# Changing a minibinder against a YmaF family protein

The target is a YmaF family protein from Aneurinibacillus.

Target sequence: MKKNKYHGHDIEFVNSWSRQGPPHRHPYSTETSFDDGHTHLMSGVTSIASGGLDNHVHYYEGTTSFRDGHVHYYRGMTGPAIPLPEGGHIHEFEGQTTFNDGHIHYYRGRTGKGY

Starting binder sequence: LKRIEIEVEGRKFYIDVPPKEEEEARRILKSVAEIAREKGLRLVFAQKFRGYYNLMLVDDKGRRWLGSVDIKKKRLQFELEQ

Here is the predicted structure of the unmutated complex.
Amino acid sequence: MKKNKYHGHDIEFVNSWSRQGPPHRHPYSTETSFDDGHTHLMSGVTSIASGGLDNHVHYYEGTTSFRDGHVHYYRGMTGPAIPLPEGGHIHEFEGQTTFNDGHIHYYRGRTGKGY
Amino acid sequence: LKRIEIEVEGRKFYIDVPPKEEEEARRILKSVAEIAREKGLRLVFAQKFRGYYNLMLVDDKGRRWLGSVDIKKKRLQFELEQ
Repeated sequence: MKKNKYHGHDIEFVNSWSRQGPPHRHPYSTETSFDDGHTHLMSGVTSIASGGLDNHVHYYEGTTSFRDGHVHYYRGMTGPAIPLPEGGHIHEFEGQTTFNDGHIHYYRGRTGKGY
Repeated sequence: LKRIEIEVEGRKFYIDVPPKEEEEARRILKSVAEIAREKGLRLVFAQKFRGYYNLMLVDDKGRRWLGSVDIKKKRLQFELEQ
């Protein structure tokens, strides 16, 4: 079995052990890009994370609002935590929806604060 | 973005990357999947986010692990979701 990072891997594994901070999640709400003559709204709450690693991330998935006779689906992961001056943190996110009704939408946004 | 297919242990998932980054993404994610396998984890989802590939992995108890690889620093880390 390979035991080290020299077998064509130039990626260094840093840590896999979790150190629990308070479990938390983030709300989000944003509007997709204008494509095919419309936009969709996307909103939800991210997955839980404990914040044990610096620059931790969250997973998110959902279904857009119904517009123009259809919906899109999306999933992704946020960027790393961004500390707020007043305390707490948020995350940025961006991506694209599934291809539905002949098109996709792009999206980007920032989460609310964790809770 | 270009949607590319990644296969890990007979399971497929897709990732969207700029077309010029396809070879890099395949190389990095293959390496990540191999490292993860040695630790009892299976890579099941990835997403390019600026200078990172964000990762979701699953252990043999079905628990999700979230993390990233920093592309420039070439450093991989992940933690149990909860």

All structures and binding outcomes here are predictions from computed models of the complex, not measurements.

## Trial 1: Glu34Met+Leu76Phe

Problem: What do methionine in the binder's helix 1 and phenylalanine in strand 6 do?

Solution: Predicted binding is about the same, so the starting design remains the parent, the design on which changes are made. Phe76 keeps leucine's backbone hydrogen bonds to target Glu12 and Val14 and its contact with Phe13, but loses Ile11. Binder position 34 hardly engages the target either way.

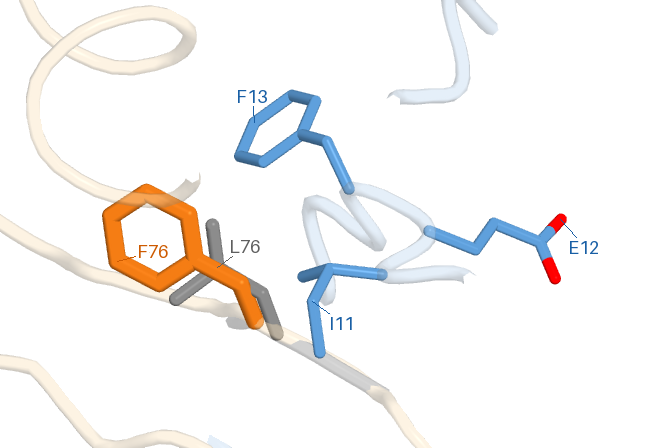
Leu76Phe near target Ile11, Glu12 and Phe13, with the old side chain gray, the new one orange and target residues blue. Throughout, dashed lines are the polar contacts of just the one model drawn; the text follows the consensus of the predictions, so the two can differ.

## Trial 2: Phe49Tyr+Leu80Ile

Problem: Does it matter if a strand 3 ring gains a hydroxyl while a strand 6 leucine becomes isoleucine?

Solution: The variant is level by the score, and the parent stays. Tyr49 still lies against target Gly79, Phe93 and Glu94, though no longer against Pro80 or Glu92. Binder position 80 only grazes the target before and after.

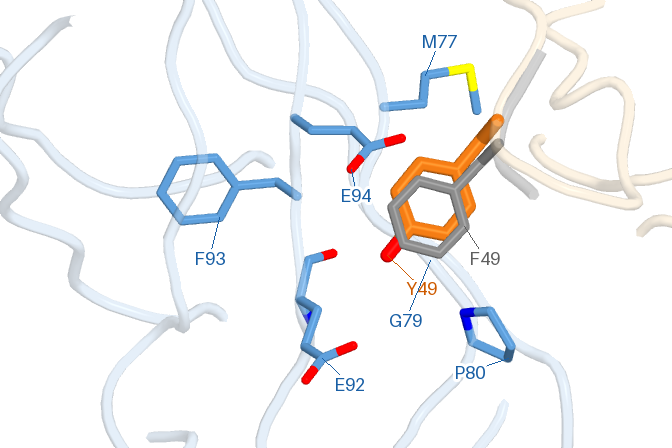
Phe49Tyr beside target Gly79, Pro80 and Glu92 to Glu94.

## Trial 3: Leu66Pro+Arg75Ile+Leu76Phe

Problem: How does the binder fare with proline in strand 5 and two hydrophobic replacements in strand 6?

Solution: It is predicted to bind worse, and the changes are dropped. Position 66 trades target Met77 for Trp17, position 75 leaves target Val14, and position 76 loses its backbone hydrogen bonds. Since Phe76 is tolerated in trial 1, suspicion falls on its companions, especially proline, which lacks the amide hydrogen used in strand pairing.

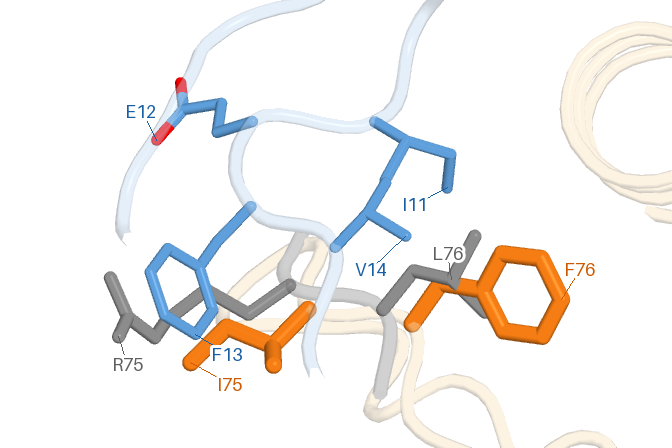
Arg75Ile+Leu76Phe alongside target Ile11 to Val14.

## Trial 4: Lys39Arg+Arg64Leu+Phe78Leu

Problem: What follows from arginine in helix 1 and leucines in strands 5 and 6?

Solution: This design is far inferior by the score and is discarded. In the parent, Lys39 and Phe78 both touch target Phe13, and Phe78 also meets target Asn15 and Ser16. The variant cannot be placed reliably on the target, so its contacts offer no explanation.

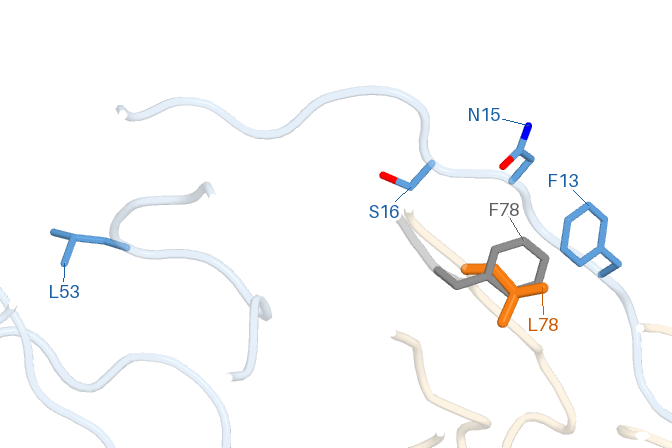
Phe78Leu with target Phe13, Asn15 and Ser16.

## Trial 5: Asp16Glu+Asn54Trp

Problem: What happens when side chains grow in strands 2 and 4?

Solution: Predicted binding is far worse, so the parent stands. Originally, Asp16 touches target Gln96, while Asn54 rests on target Met77 and hydrogen-bonds to the Thr78 backbone. Tryptophan may be too bulky so near the target's main chain, but the variant yields no trustworthy complex to check.

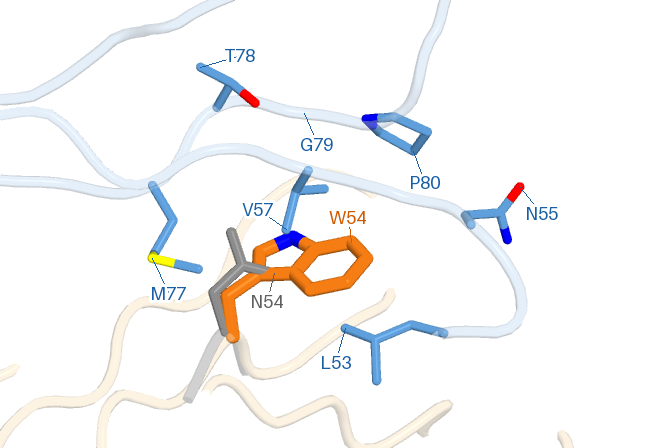
Asn54Trp near target Val57, Met77 and Thr78.

## Trial 6: Ser68Asn+Glu79Asp

Problem: What comes of an amide in strand 5 and a shorter acid in strand 6?

Solution: The design is predicted to bind better and becomes the parent. Ser68 has no stable partner, whereas Asn68 hydrogen-bonds to the backbone of target Asn55, plausibly thanks to its longer reach. Position 79 exchanges a bond to the target Gly52 backbone for contact with Ser16 and Trp17. Either change could account for the gain.

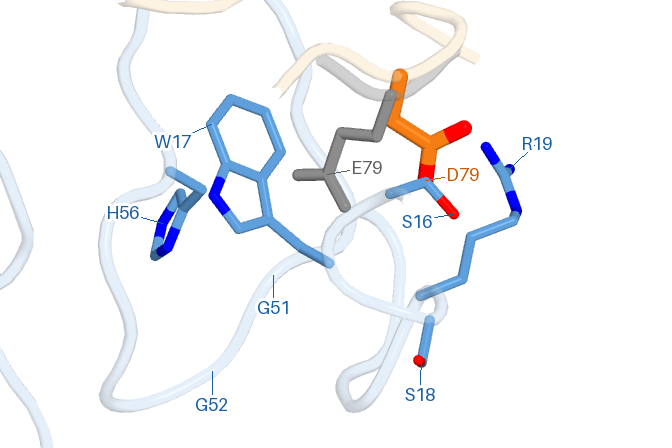
Glu79Asp among target Ser16, Trp17 and Gly52.

## Trial 7: Glu34Asn+Gln47Leu+Arg64Lys

Problem: How does leucine in strand 3 fare alongside polar swaps in helix 1 and strand 5?

Solution: The combination is predicted to bind far worse and is set aside. Gln47 hydrogen-bonds to the backbone of target Met77 and Glu94; Leu47 keeps only the contact with target Gly76. Covering backbone groups without satisfying them is a likely cost, although binder positions 34 and 64 also lose faint contacts.

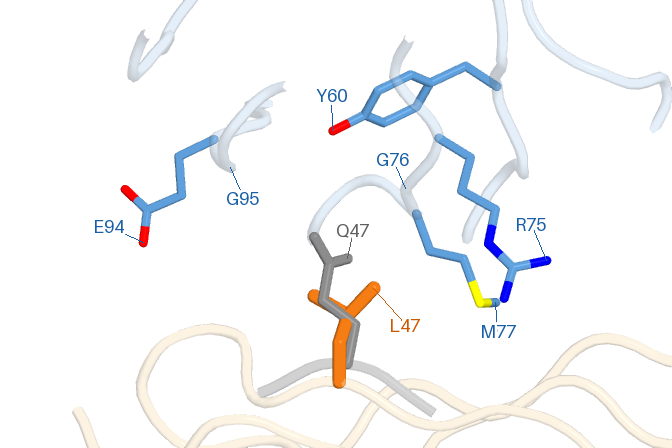
Gln47Leu facing target Gly76, Met77 and Glu94.

## Trial 8: Arg50Leu+Phe78Asn

Problem: What if a loop loses its positive charge and a strand 6 ring becomes an amide?

Solution: By the score the result is far inferior, and the parent remains. Leu50 cannot form arginine's salt bridges to target Glu92 and Glu94. Asn78 merely brushes target Phe13, where phenylalanine makes a steady contact. Both losses may matter.

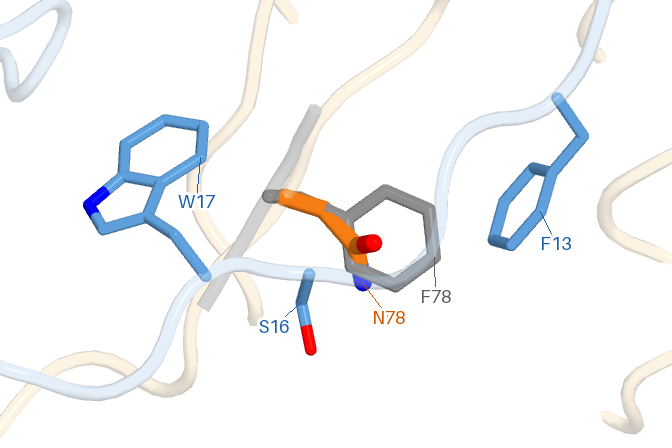
Phe78Asn near target Phe13, Ser16 and Trp17.

## Trial 9: Trp65Tyr+Gly67Ile+Phe78Met

Problem: What is the effect of resizing two strand 5 residues and putting methionine in strand 6?

Solution: This variant is superior by the score, and all three changes carry forward. Tyr65 meets target Trp17, which the tryptophan does not steadily reach. Position 78 shifts from target Phe13 to Trp17, whose broad ring suits a flexible methionine, and pairs with the target Ser16 backbone. Ile67 makes little contact but may stabilize its strand. The contributions are not separable here.

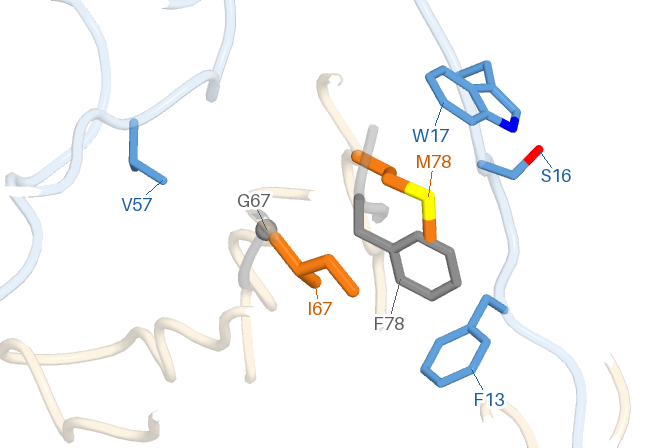
Gly67Ile+Phe78Met with target Phe13, Ser16, Trp17 and Val57.

## Trial 10: Arg3Thr+Met56Phe+Asn68Tyr

Problem: How do rings in strands 4 and 5 perform, together with threonine in strand 1?

Solution: The design is predicted to bind far worse and is not kept. Phe56 adds target Met77 to its Tyr59 contact. Tyr68 gains target His56 and Pro80 and bonds to the Asp54 backbone instead of Asn55. Meanwhile, binder Gln77 loses its bond to the target Asn55 backbone, and Thr3 loses a faint contact. Despite touching more, the rings may disturb the surrounding fit.

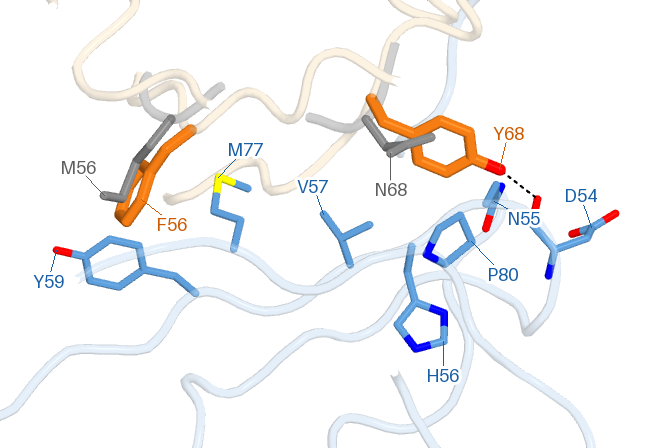
Met56Phe+Asn68Tyr near target Asp54, Asn55, Tyr59 and Met77.

## Trial 11: Glu24Leu+Asn54Pro

Problem: What do leucine in helix 1 and proline in strand 4 bring?

Solution: Predicted binding hardly moves, leaving the parent in place. Pro54 gives up hydrogen bonds to the backbone of target Met77 and Thr78 but nestles against Val57 and Met77, which may compensate. Position 24 has no lasting contact in either form.

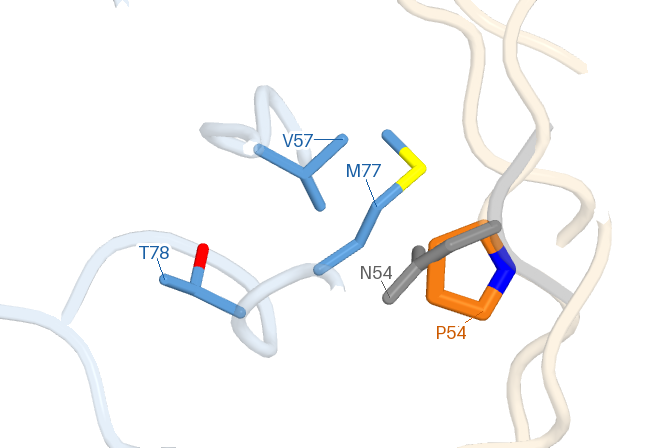
Asn54Pro beside target Val57, Met77 and Thr78.

## Trial 12: Ile35Leu+Asn54Gln

Problem: How do two conservative changes, in helix 1 and strand 4, turn out?

Solution: The pair is far inferior by the score and is dropped. Leu35 keeps target Phe13 and adds Tyr6. Gln54 retains the bond to target Thr78 but loses that to Met77, and binder Gln47 loses its bond to target Glu94. Taken with tryptophan and proline, this suggests that position 54 has room only for compact residues.

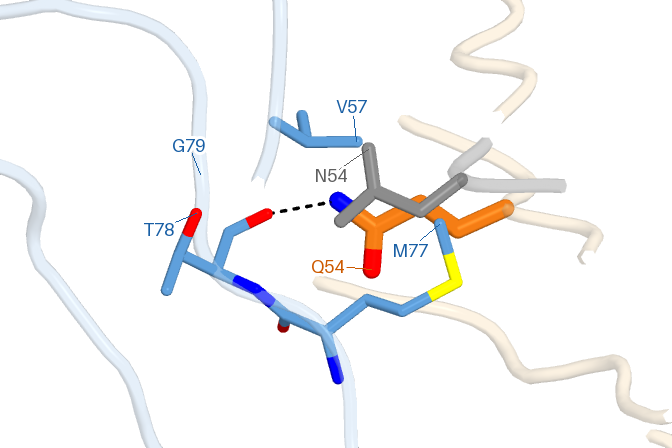
Asn54Gln against target Val57 and Met77 to Gly79.

## Trial 13: Glu7Val+Asn54Pro

Problem: What does the strand 4 proline do when paired with valine in strand 1?

Solution: The variant roughly ties by the score, and the parent is retained. Position 7 makes no stable contact before or after. Pro54 again replaces hydrogen bonding with nonpolar contact at target Val57 and Met77, supporting the idea that size matters more than those bonds.

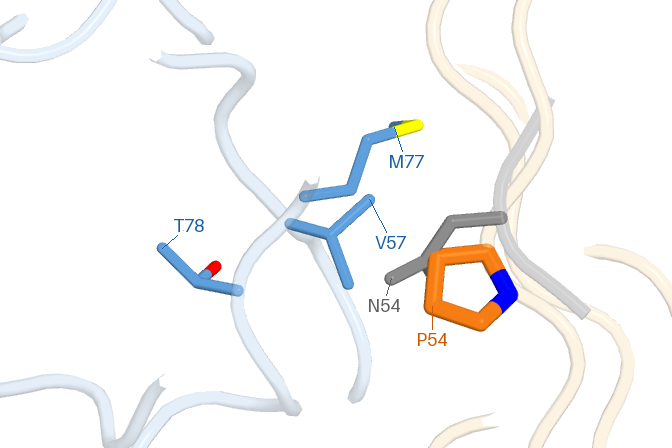
Asn54Pro with target Val57, Met77 and Thr78.

## Trial 14: Phe45Trp+Phe49Ile

Problem: What if one strand 3 phenylalanine grows and the other shrinks?

Solution: The binder is predicted to bind worse, so neither change stays. Trp45 loses target Tyr59, while Ile49 holds target Phe93 and Glu94 but loses Gly79 and Glu92. A short, branched side chain probably covers this surface less well than a ring, though tryptophan may share the blame.

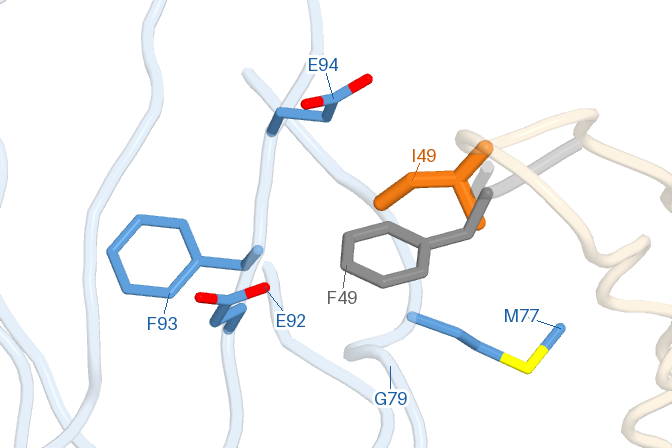
Phe49Ile near target Gly79 and Glu92 to Glu94.

## Trial 15: Ser31His+Phe45Met+Leu76Phe

Problem: How do histidine in helix 1, methionine in strand 3 and phenylalanine in strand 6 combine?

Solution: The design is predicted to bind about as well as the parent, which stays. Met45 reproduces phenylalanine's contacts with target Tyr59, Arg75, Gly76 and Met77, so a ring seems optional there. Position 31 moves from target Tyr6 to Ile11. Phe76 gains backbone bonds to target Glu12 and Val14, while hydrogen bonds disappear elsewhere.

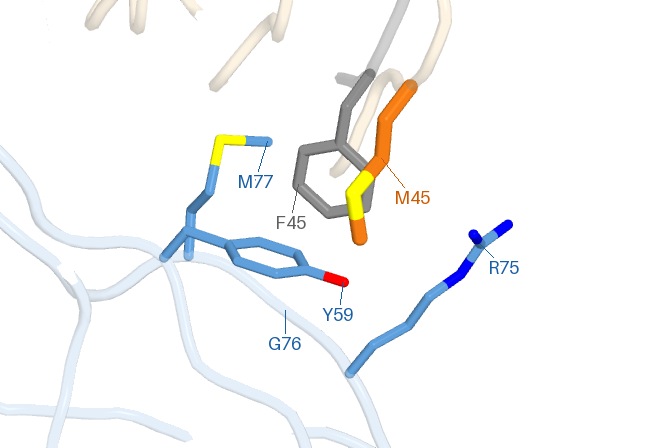
Phe45Met over target Tyr59 and Arg75 to Met77.

## Trial 16: Glu24Leu+Ile67Gly

Problem: What results from restoring glycine in strand 5, with leucine in helix 1?

Solution: Predicted binding is worse, and the parent is kept. Leu24 gains contact with target Tyr6. Position 67 only skims target Val57 and Met77 either way, but neighboring binder Asn68 loses its packing against target Asn55 and Val57. Because Glu24Leu is tolerated in trial 11, glycine is the likelier cause, perhaps by loosening the strand.

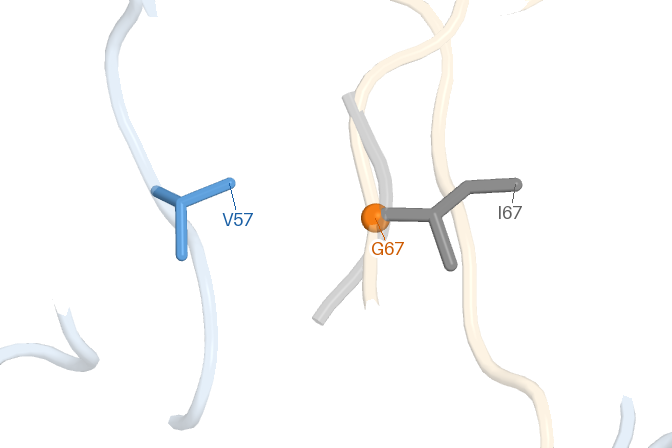
Ile67Gly near target Val57.

## The best design: Trp65Tyr+Gly67Ile+Ser68Asn+Phe78Met+Glu79Asp

The trial 9 design, which includes the trial 6 changes, is predicted to bind far better than the start, with a confidently modeled interface.

Final binder sequence: LKRIEIEVEGRKFYIDVPPKEEEEARRILKSVAEIAREKGLRLVFAQKFRGYYNLMLVDDKGRRYLINVDIKKKRLQMDLEQ

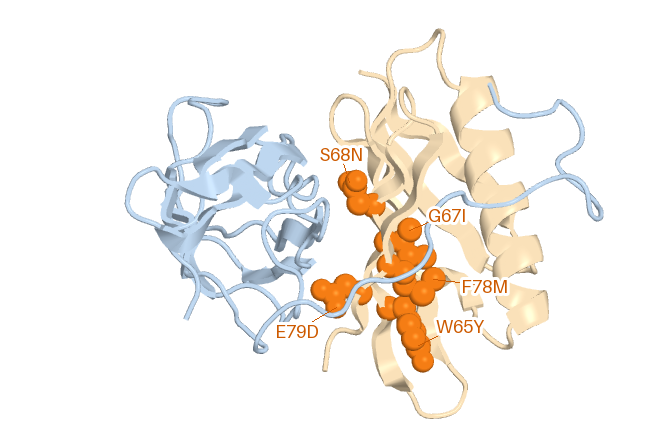
The final complex, with the target pale blue, the binder pale orange and side chains that differ from the start as orange spheres.

## What this target wants

Every trial combines changes, so preferences at single positions are inferences.

On binder strand 3, the predictions favor phenylalanine or methionine at 45 to cover target Tyr59 and Met77, glutamine at 47 to hydrogen-bond to the target backbone, and an aromatic ring at 49. Nearby, they favor Arg50 opposite target Glu92 and Glu94, and a compact asparagine or proline at 54.

On strands 5 and 6, they favor Tyr65 and Met78 against target Trp17, strand-forming Ile67, and Asn68 bonded to target Asn55, together with Asp79, which ends up against target Ala49 and Ser50. Binder position 76 accepts leucine or phenylalanine beside target Phe13.

The predictions disfavor binders with leucine replacing the polar side chains at 47 or 50, larger residues at 54, rings at both 56 and 68, or a potentially strand-weakening proline at 66 or glycine at 67.